# Sequential replacements in a minibinder against ribosomal RNA large subunit methyltransferase H

The target was ribosomal RNA large subunit methyltransferase H from Veillonellaceae.

Target sequence: MKYHIITIGKIKEAYLTAGMNEFLKRMKPFAQVEITVLAEEKMPARPSPAEKMQVLEKEGAKMSAHIRDTSYIYALDVQGRLLSSECLAAQMEEKSVHGYSEFTFIIGGPFGLAESVRTRAHQCISFGRMTFTHQMMRLLLLEQLYRVNKIQRHEPYHW

Starting binder sequence: GRHRNDEELDELFDRMLDALERMIEEFDEMYEKGGATDEEEEEFFRYLEEFWKELAEALKEARKR

This is the structural model for those sequences.
């Protein structure tokens, strides 16, 4: 499996970096994982709704520029479709058979995700209704992808 | 295997991830039944942060064996 994670901002906590590195290490024999970390756009101190939307769309344009045409795109959004690891694994296997060579996961920054990105994505998904920080979402995404690989490795061939 | 510790680390990691997923599911169920206050959500996020710190430390220590 080939995964591309597009996200905003550097990880600031050592334990998050350590957790992410552990998942990446464990996935390396089974998956190619590329992480594109984009700089946060500067938000005015007291942004109007219009200023906030402009910052979000500027972030979204940068994210969209990294998306490849052969990619199936998931946007992580708390209001997205709830998917179990099993459902995600089945979807990705189906899309691979139908010609997608890469799965892209988009995680917005601290101010959320642009509407243009949600519209560009093939699906908006969620792993729970709680609002996780965008940094924690990176770790949780890698955990979910790790479980997906474990599920796919236990698929039916016993010899 | 030439490294039995690698298999033990994999099992520890998987067991702790299963525990994490159960904790998230239990909190989501509480949230769906009546919602959580801001304080309860903050407390859960602090607990989740501590879980990840403990997991990272446990994996680091297990690798020293």
């Amino acid at each position: 499996m080939k995964y591309h994670i597009i996200t905003i901002g550097k990880i600031k906590e050592a334990y998050l970096t350590a957790g992410m590195n552990e998942f990446l290490k464990r996935m390396k024999p089974f998956a190619q994982v590329e992480i594109t970390v984009l700089a946060e756009e500067k938000m005015p101190a007291r942004p109007s709704p219009a200023e906030k939307m402009q910052v979000l769309e500027k972030e979204g344009a940068k994210m969209s520029a990294h998306i490849r045409d052969t990619s199936y795109i998931y946007a992580l959004d708390v209001q997205g479709r709830l998917l179990s690891s099993e459902c995600l694994a089945a979807q990705m296997e189906e899309k691979s058979v139908h010609g997608y060579s890469e799965f892209t996961f988009i995680i917005g920054g601290p101010f959320g995700l642009a509407e243009s990105v949600r519209t560009r994505a093939h699906q908006c998904i969620s792993f729970g209704r709680m609002t996780f920080t965008h940094q924690m979402m990176r770790l949780l995404l890698l955990e979910q992808l790790y479980r997906v690989n474990k599920i796919q490795r236990h698929e039916p061939y016993h010899w | 295997g030439r490294h039995r510790n690698d298999e033990e680390l994999d099992e520890l990691f998987d067991r702790m991830l299963d525990a994490l997923e159960r904790m998230i599911e239990e909190f989501d169920e509480m949230y769906e039944k009546g919602g959580a206050t801001d304080e309860e959500e903050e407390e859960f996020f602090r607990y989740l942060e501590e879980f990840w710190k403990e997991l990272a430390e446990a994996l680091k220590e297990a690798r020293k064996r």

All structures here were computer models, and every effect on binding was predicted from those modelled interfaces, not measured.

## 1. L9I and F13H

Grafting L9I and F13H onto the parent, here the starting design, was predicted to loosen its grip on the target. Both positions lie on the binder's first helix. L9 had only marginal contact with target R26, whereas F13 lay against target E22, F23, R26 and Y146. The variant's modelled placement was too uncertain to show what either new side chain did. Histidine is more polar than phenylalanine, which may have suited this partly greasy contact less well, but the paired design leaves the two effects unseparated. The parent was kept.

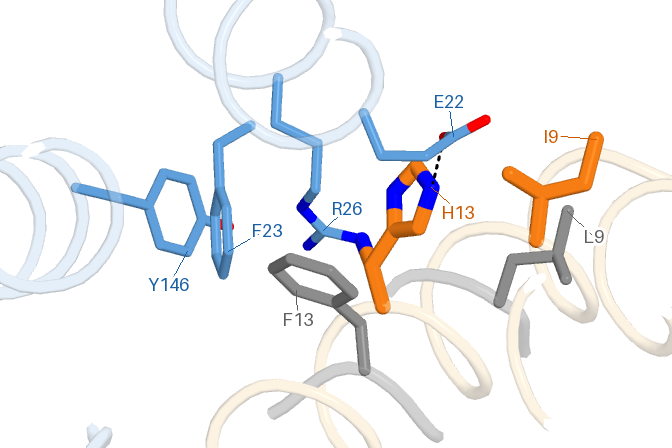
Close-up of F13H and L9I near target residues E22, F23, R26 and Y146, with the old side chains gray, the new ones orange and the target's residues blue. Here and below, any dashes link polar atoms that lie close in one sampled model; the text goes by what most predictions agree on, which may be fewer bonds.

## 2. L20H

As a result of L20H, affinity was predicted to increase. Binder L20, on the first helix, had made no steady contact with the target. In its place, H20 formed a hydrogen bond to target E143. Elsewhere, binder D28 gained a hydrogen bond to the backbone of target R129, and binder W52 came to rest against E143. The likely benefit was a polar partner for an acidic target residue that leucine could not satisfy. L20H was carried forward into the new parent.

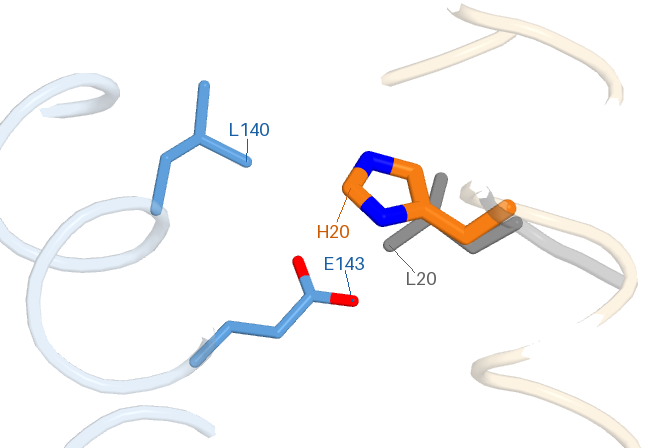
Close-up of L20H near target residues L140 and E143.

## 3. D18V and L59K

Following D18V and L59K, binding to the target was predicted to be greatly reduced. D18, on the binder's first helix, only grazed target R147, Y157 and W159. L59, on the second helix, lay against target E22. The variant had no reliable modelled placement, so its new contacts could not be read. Lysine might have been expected to pair with acidic E22, yet any such attraction did not rescue the combination. Which replacement did the damage is unknown, and the parent stayed in place.

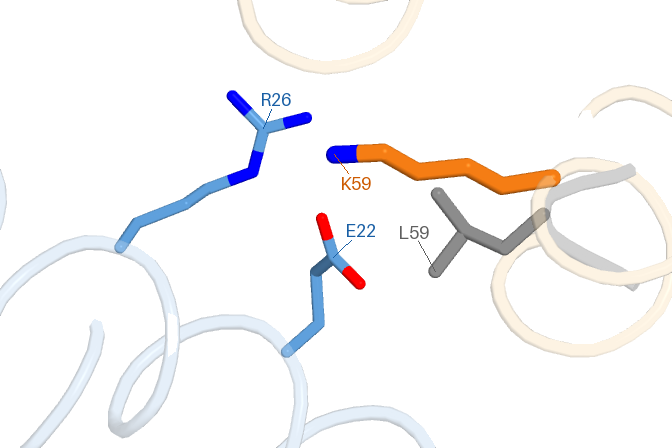
Close-up of L59K near target residues E22 and R26, with the variant laid onto the earlier design's pose.

## 4. W52H

If the binder took on W52H, its engagement with the target would likely be severely impaired, according to the prediction. W52, on the second helix, covered target Y15, F23, M136, L139 and E143, a broad and largely hydrophobic surface. With histidine there, the model no longer placed the binder dependably. This was a lone replacement, so the predicted loss belongs to it. The probable reason is that histidine is smaller and more polar than tryptophan and could not cover the same greasy area. The parent was retained.

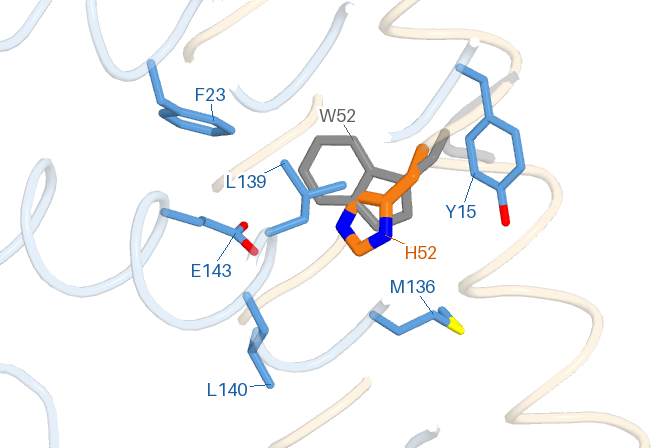
Close-up of W52H near target residues Y15, F23, M136, L139, L140 and E143.

## 5. K53Y

Binding by the K53Y variant was predicted to trail that of the parent. K53, on the binder's second helix, rested against target Y15, and the new tyrosine did the same. Binder F44 gained contact with target F132, while binder W52 lost its contact with E143. An aromatic ring facing another aromatic ring might look like an upgrade, but the prediction did not bear that out. The contacts give no clear explanation. K53 remained in the parent.

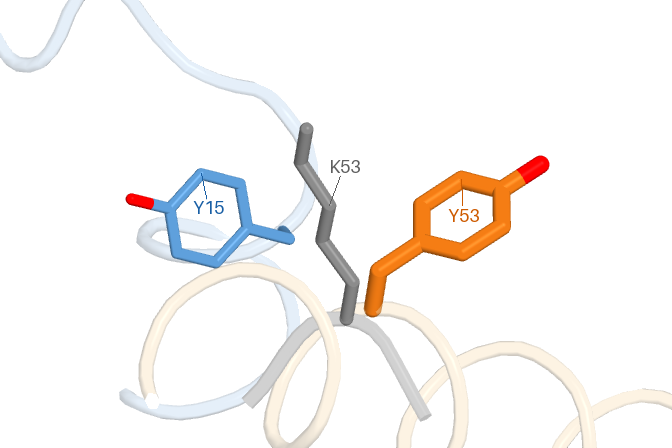
Close-up of K53Y near target residue Y15.

## 6. L17Q and E49L

The thing to know about L17Q combined with E49L is that the pair was predicted to weaken the interaction with the target severely. L17, on the binder's first helix, nestled against target F23, E143, Y146 and Y157, and its backbone formed a hydrogen bond to R147. E49, on the second helix, lay against target Y15. No trustworthy arrangement emerged for the variant. Glutamine's polar side chain was probably a poor substitute in the aromatic surroundings of L17, though E49L may have contributed. Neither change was kept.

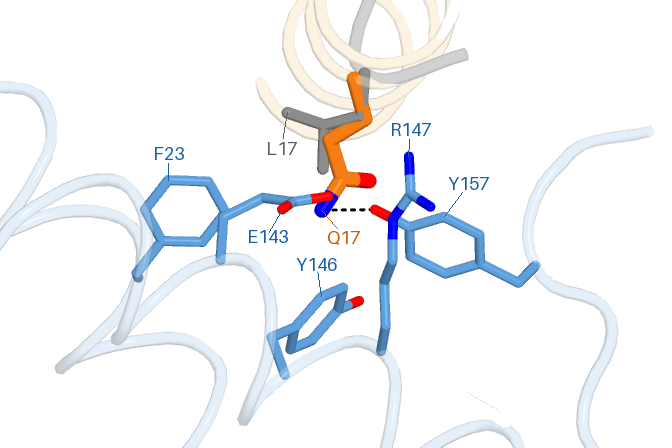
Close-up of L17Q near target residues F23, E143, Y146, R147 and Y157.

## 7. D28E and F44M

Grafting D28E and F44M onto the parent was predicted to leave its grip on the target about the same. D28, near the end of the binder's first helix, formed a hydrogen bond to the backbone of target R129. E28 kept that bond and also touched G128. On the second helix, M44 stayed against target M130, as F44 had. Binder W52 lost its contact with E143. Both replacements were conservative, one preserving acidity and the other hydrophobicity, which may be why little changed. The parent was not replaced.

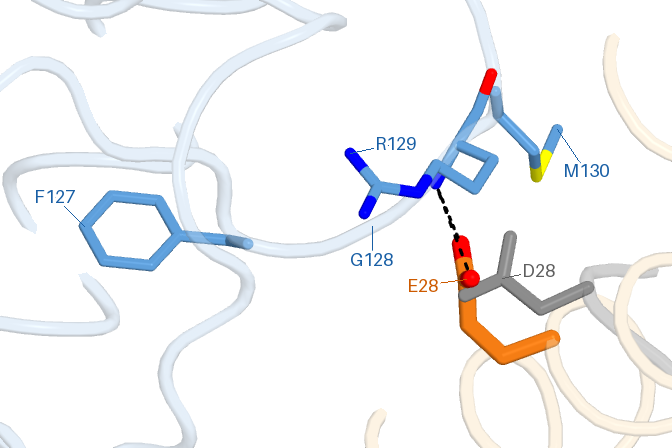
Close-up of D28E near target residues F127, G128, R129 and M130.

## 8. L59N

As a result of L59N, affinity was predicted to decrease. Binder L59, on the second helix, had lain against target E22. N59 instead formed a hydrogen bond to E22, and binder W52 lost its contact with target M136. The new hydrogen bond evidently did not compensate in the prediction, perhaps because asparagine is smaller and more polar than leucine and gave up hydrophobic cover. L59 was kept.

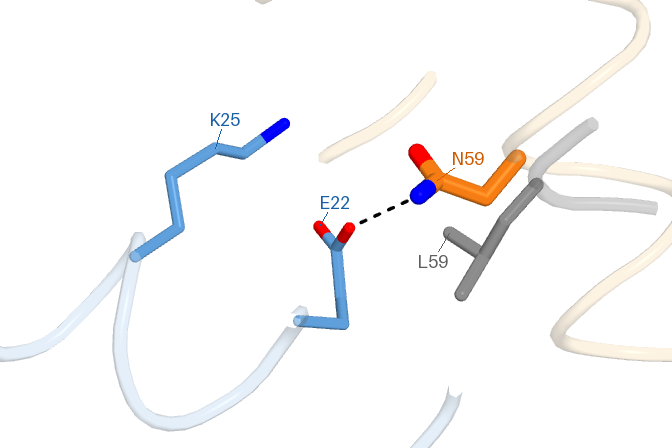
Close-up of L59N near target residues E22 and K25.

## 9. L59Y

Following L59Y, binding to the target was predicted to be reduced. Here the same binder position received a larger, aromatic side chain. Y59 still lay against target E22, as leucine had, but binder W52 lost its contact with E143. That loss alone is a weak explanation, since it also accompanied the nearly neutral pair D28E and F44M. Tyrosine's extra bulk may have fitted less comfortably, but the contacts do not settle the matter. The parent stood.

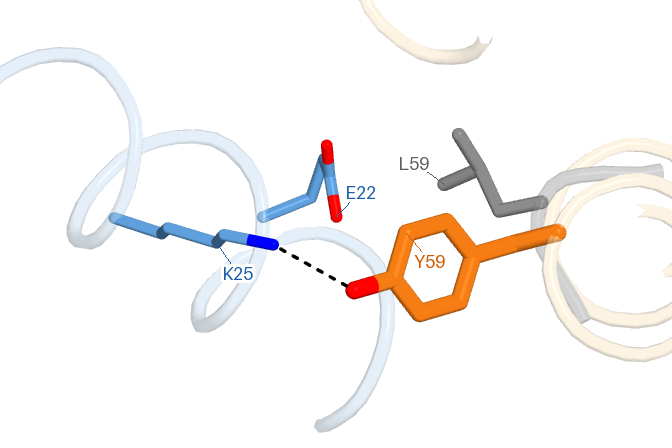
Close-up of L59Y near target residues E22 and K25.

## 10. I24M and D28N

If the binder took on I24M and D28N, its engagement with the target would likely be enhanced, according to the prediction. Both positions are on the first helix. M24 kept the contact with target F132 that I24 had made. N28, by contrast, lost the hydrogen bond to the backbone of R129 and only skimmed F127, G128 and R129. Binder F44 gained contact with F132. More hydrophobic cover around F132 may have helped, but the contacts do not show which replacement mattered. Both were carried into the new parent.

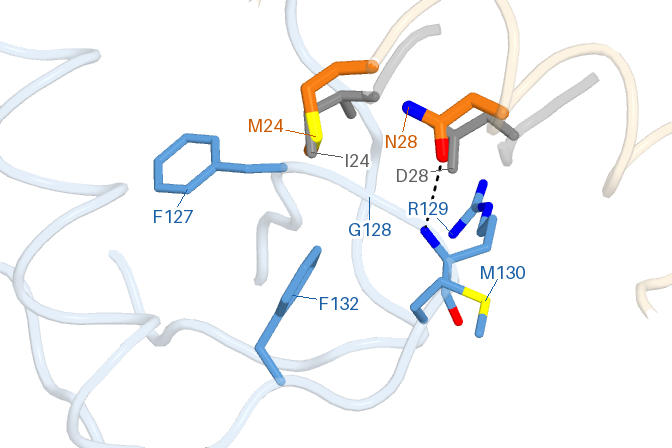
Close-up of D28N and I24M near target residues F127, G128, R129, M130 and F132.

## 11. F13L and R63Y

Binding by the variant with F13L and R63Y was predicted to trail far behind that of the parent. F13, on the binder's first helix, touched target E22, F23, R26 and Y146. R63, near the end of the second helix, formed a salt bridge with E22 while sitting close to the like-charged K25 and R26. The variant settled into no dependable placement. Leucine lacks phenylalanine's aromatic ring, and tyrosine cannot replace arginine's positive charge; either loss could have contributed. Neither replacement was adopted.

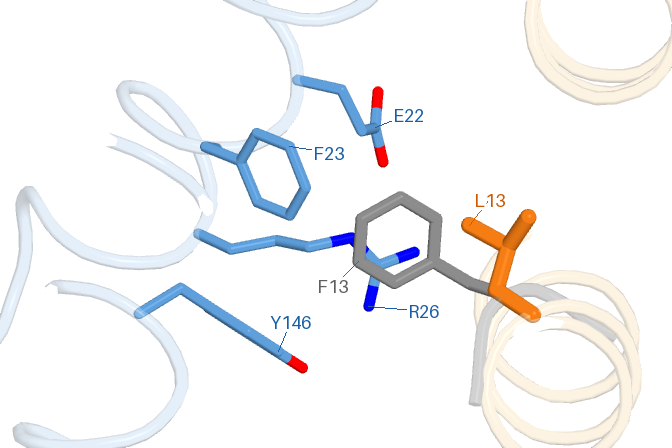
Close-up of F13L near target residues E22, F23, R26 and Y146, with the variant laid onto the earlier design's pose.

## 12. L17F and E32M

The thing to know about L17F combined with E32M is that the pair was predicted to weaken the interaction with the target severely. Binder L17 sat among target F23, E143, Y146 and Y157, with its backbone bonded to R147. E32, at the far end of the same helix, formed a salt bridge with target R129. The variant's placement could not be trusted. Methionine cannot form that salt bridge, and phenylalanine is bulkier than leucine, but the pair does not reveal which change was responsible. The parent was unchanged.

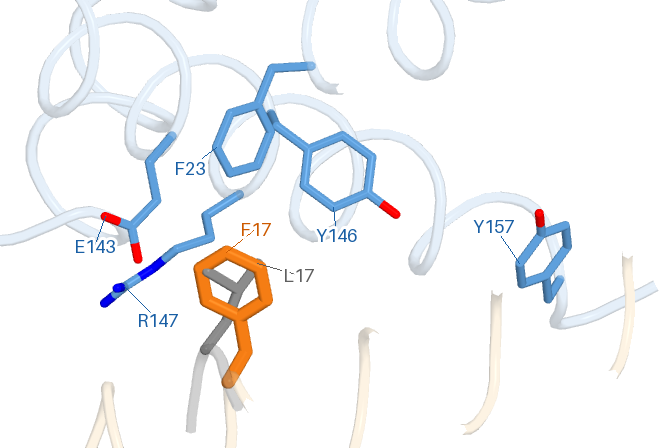
Close-up of L17F near target residues F23, E143, Y146, R147 and Y157.

## 13. F13Y and F27L

Grafting F13Y and F27L onto the parent was predicted to loosen its grip on the target greatly. Both positions are on the binder's first helix: F13 met target E22, F23, R26 and Y146, while F27 lay against M130. No reliable pose was available to show the new contacts. F13Y kept the ring but added a polar hydroxyl, and F27L kept hydrophobicity but removed a ring. Either may have been poorly tolerated, and the pair cannot say which. Both phenylalanines were retained.

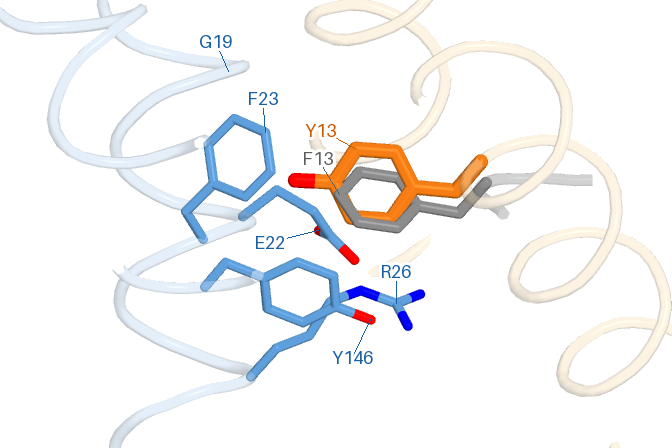
Close-up of F13Y near target residues G19, E22, F23, R26 and Y146, with the variant laid onto the earlier design's pose.

## 14. L17M and E41R

As a result of L17M and E41R, affinity was predicted to decrease sharply. Binder L17 again gave up its place beside target F23, E143, Y146 and Y157, this time to another hydrophobic residue. E41, on the second helix, had rested against target M130, and its replacement reversed the charge. The model offered no firm placement. Methionine's different shape may have fitted poorly, but the charge reversal is an equally open explanation. The parent was kept.

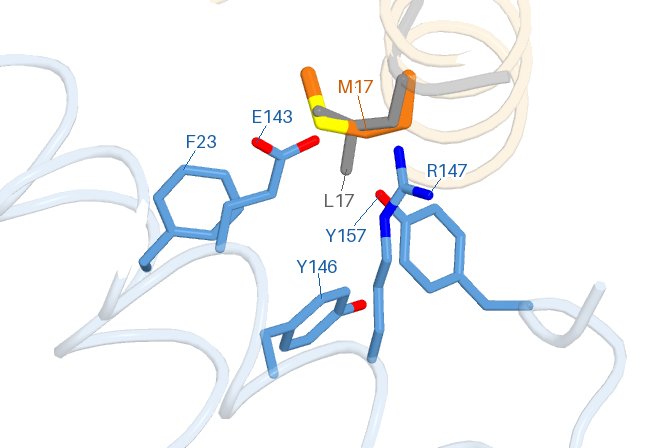
Close-up of L17M near target residues F23, E143, Y146, R147 and Y157.

## 15. D14E and F45Q

Following D14E and F45Q, binding to the target was predicted to be enhanced. On the binder's first helix, E14 preserved D14's hydrogen bond to target Y146 and salt bridge with K150, and added contact with Y146 and Y157. On the second helix, F45 had lain against target M130 and F132; Q45 instead bonded to the backbone of T131. Binder E41 also gained hydrogen bonds to T131, and A36 reached M130. Glutamate's longer side chain, with its charge intact, plausibly helped, but the credit cannot be divided. Both replacements entered the new parent.

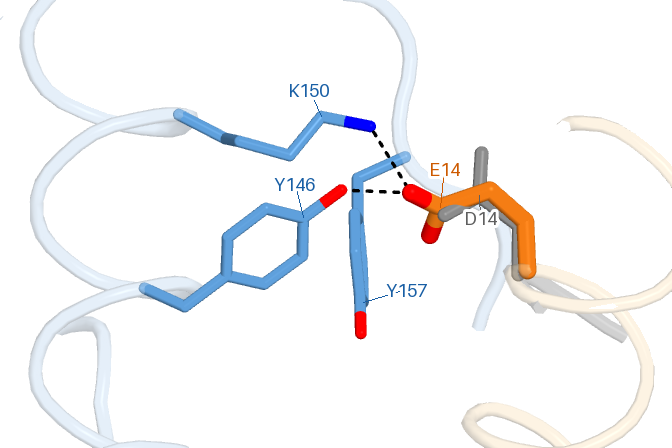
Close-up of D14E near target residues Y146, K150 and Y157.

## 16. F27G

If the binder took on F27G, its engagement with the target would likely be impaired, according to the prediction. F27, on the first helix, had lain against target M130, and G27 scarcely reached it. Binder L17 and H20 gained contact with target E143, and N28 gained a hydrogen bond to the backbone of R129. Those gains did not offset the change in the prediction. Glycine has no side chain to supply the missing hydrophobic cover, the likeliest reason for the loss. F27 stayed.

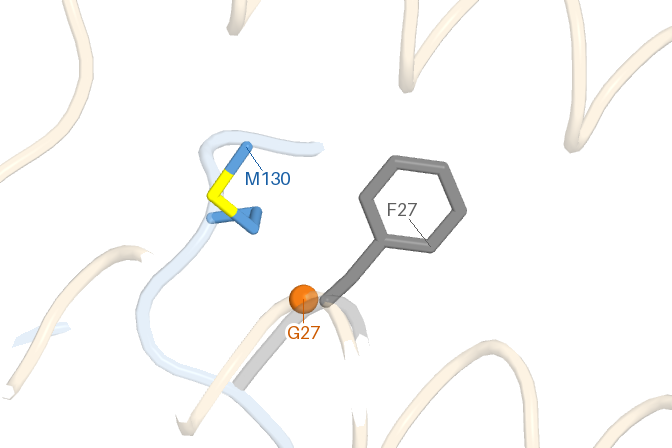
Close-up of F27G near target residue M130.

## 17. L48V and A56M

Binding by the variant with L48V and A56M was predicted to resemble that of the parent. Both positions are on the binder's second helix. V48 maintained contact with target F132 and M136, while M56 moved from Y15, which A56 had touched, to A18 and G19. Other contacts were traded: N28 bonded to the backbone of R129, but F13 lost Y146 and A36 lost M130. Both replacements kept hydrophobic character, which may explain the near-neutral result. The parent was not changed.

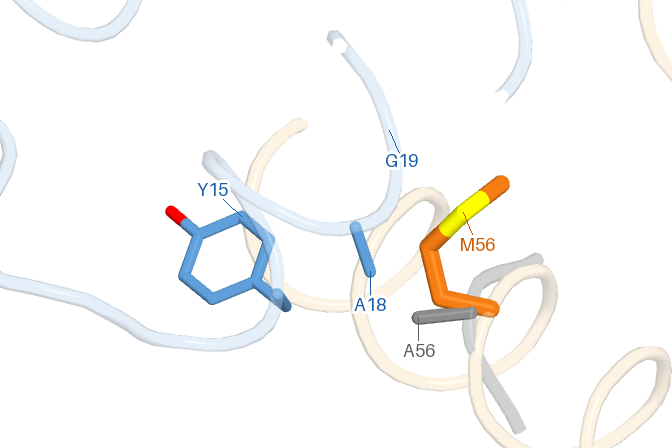
Close-up of A56M near target residues Y15, A18 and G19.

## 18. Y31D

The thing to know about Y31D is that it was predicted to weaken the interaction with the target. Y31, near the end of the binder's first helix, lay against target R129 and M130. D31 made only slight contact with R129, despite their opposite charges. Binder F44 also lost F132, and E41 lost its hydrogen bond to the side chain of T131. Aspartate's small, charged side chain probably could not replace tyrosine's broad cover. Y31 was retained.

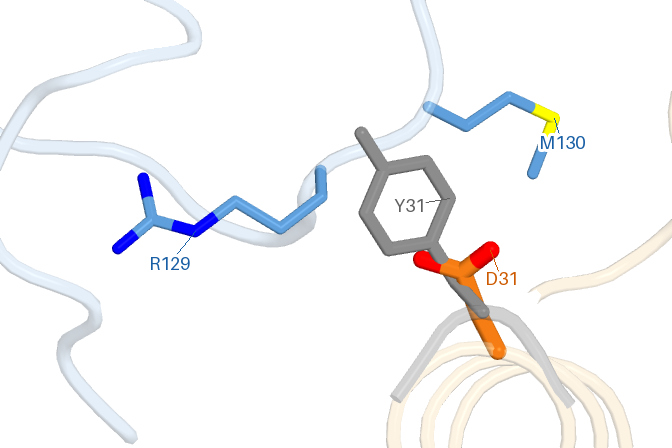
Close-up of Y31D near target residues R129 and M130.

## Final design

The overall best was the parent established in Trial 15, carrying D14E, L20H, I24M, D28N and F45Q. It was predicted to bind far better than the starting design.

Final binder sequence: GRHRNDEELDELFERMLDAHERMMEEFNEMYEKGGATDEEEEEFQRYLEEFWKELAEALKEARKR

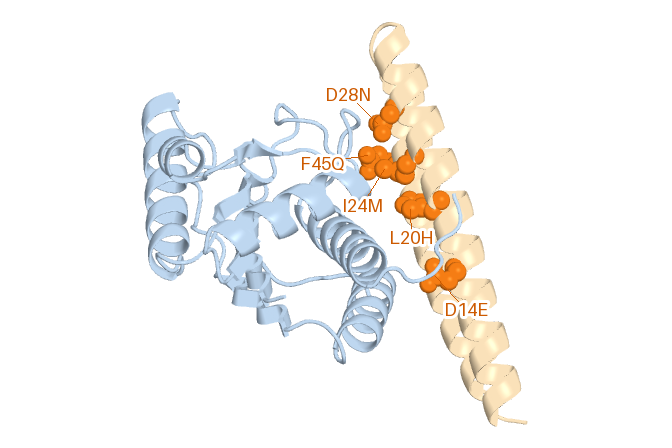
The whole final complex, with the target pale blue, the binder pale orange and the side chains that differ from the start shown as orange spheres.

## What this target wants from a binder

The predictions favored a hydrophobic core with polar groups placed around it. W52 was its clearest anchor: a large aromatic side chain covered target Y15, F23 and M136, and histidine was a poor replacement. F27 needed bulk against M130, since glycine was unfavorable; leucine was tested only in a pair. Y31 likewise favored a broad side chain over aspartate.

At position 13, phenylalanine was preferred to histidine, leucine and tyrosine, and at position 17 leucine was preferred to glutamine, phenylalanine and methionine. Every one of those alternatives came with a second replacement, so these preferences remain provisional. Position 59 favored leucine over asparagine and tyrosine in single tests, even though both still contacted E22. K53 was preferred to tyrosine for reasons the contacts did not reveal.

Polar side chains appeared useful where they had a definite partner. Histidine at position 20 suited acidic E143, and an acidic residue at position 14 suited K150 and Y146. Glutamine at position 45 could reach the backbone of T131, although its benefit was not separated from that of D14E. Methionine at 24 and asparagine at 28 were favored only as a pair.

The predictions advised against trading hydrophobic cover for a single polar contact, and against assuming that a larger or aromatic side chain must help. Conservative changes at positions 28 and 44, or 48 and 56, were tolerated in their pairs without a clear gain.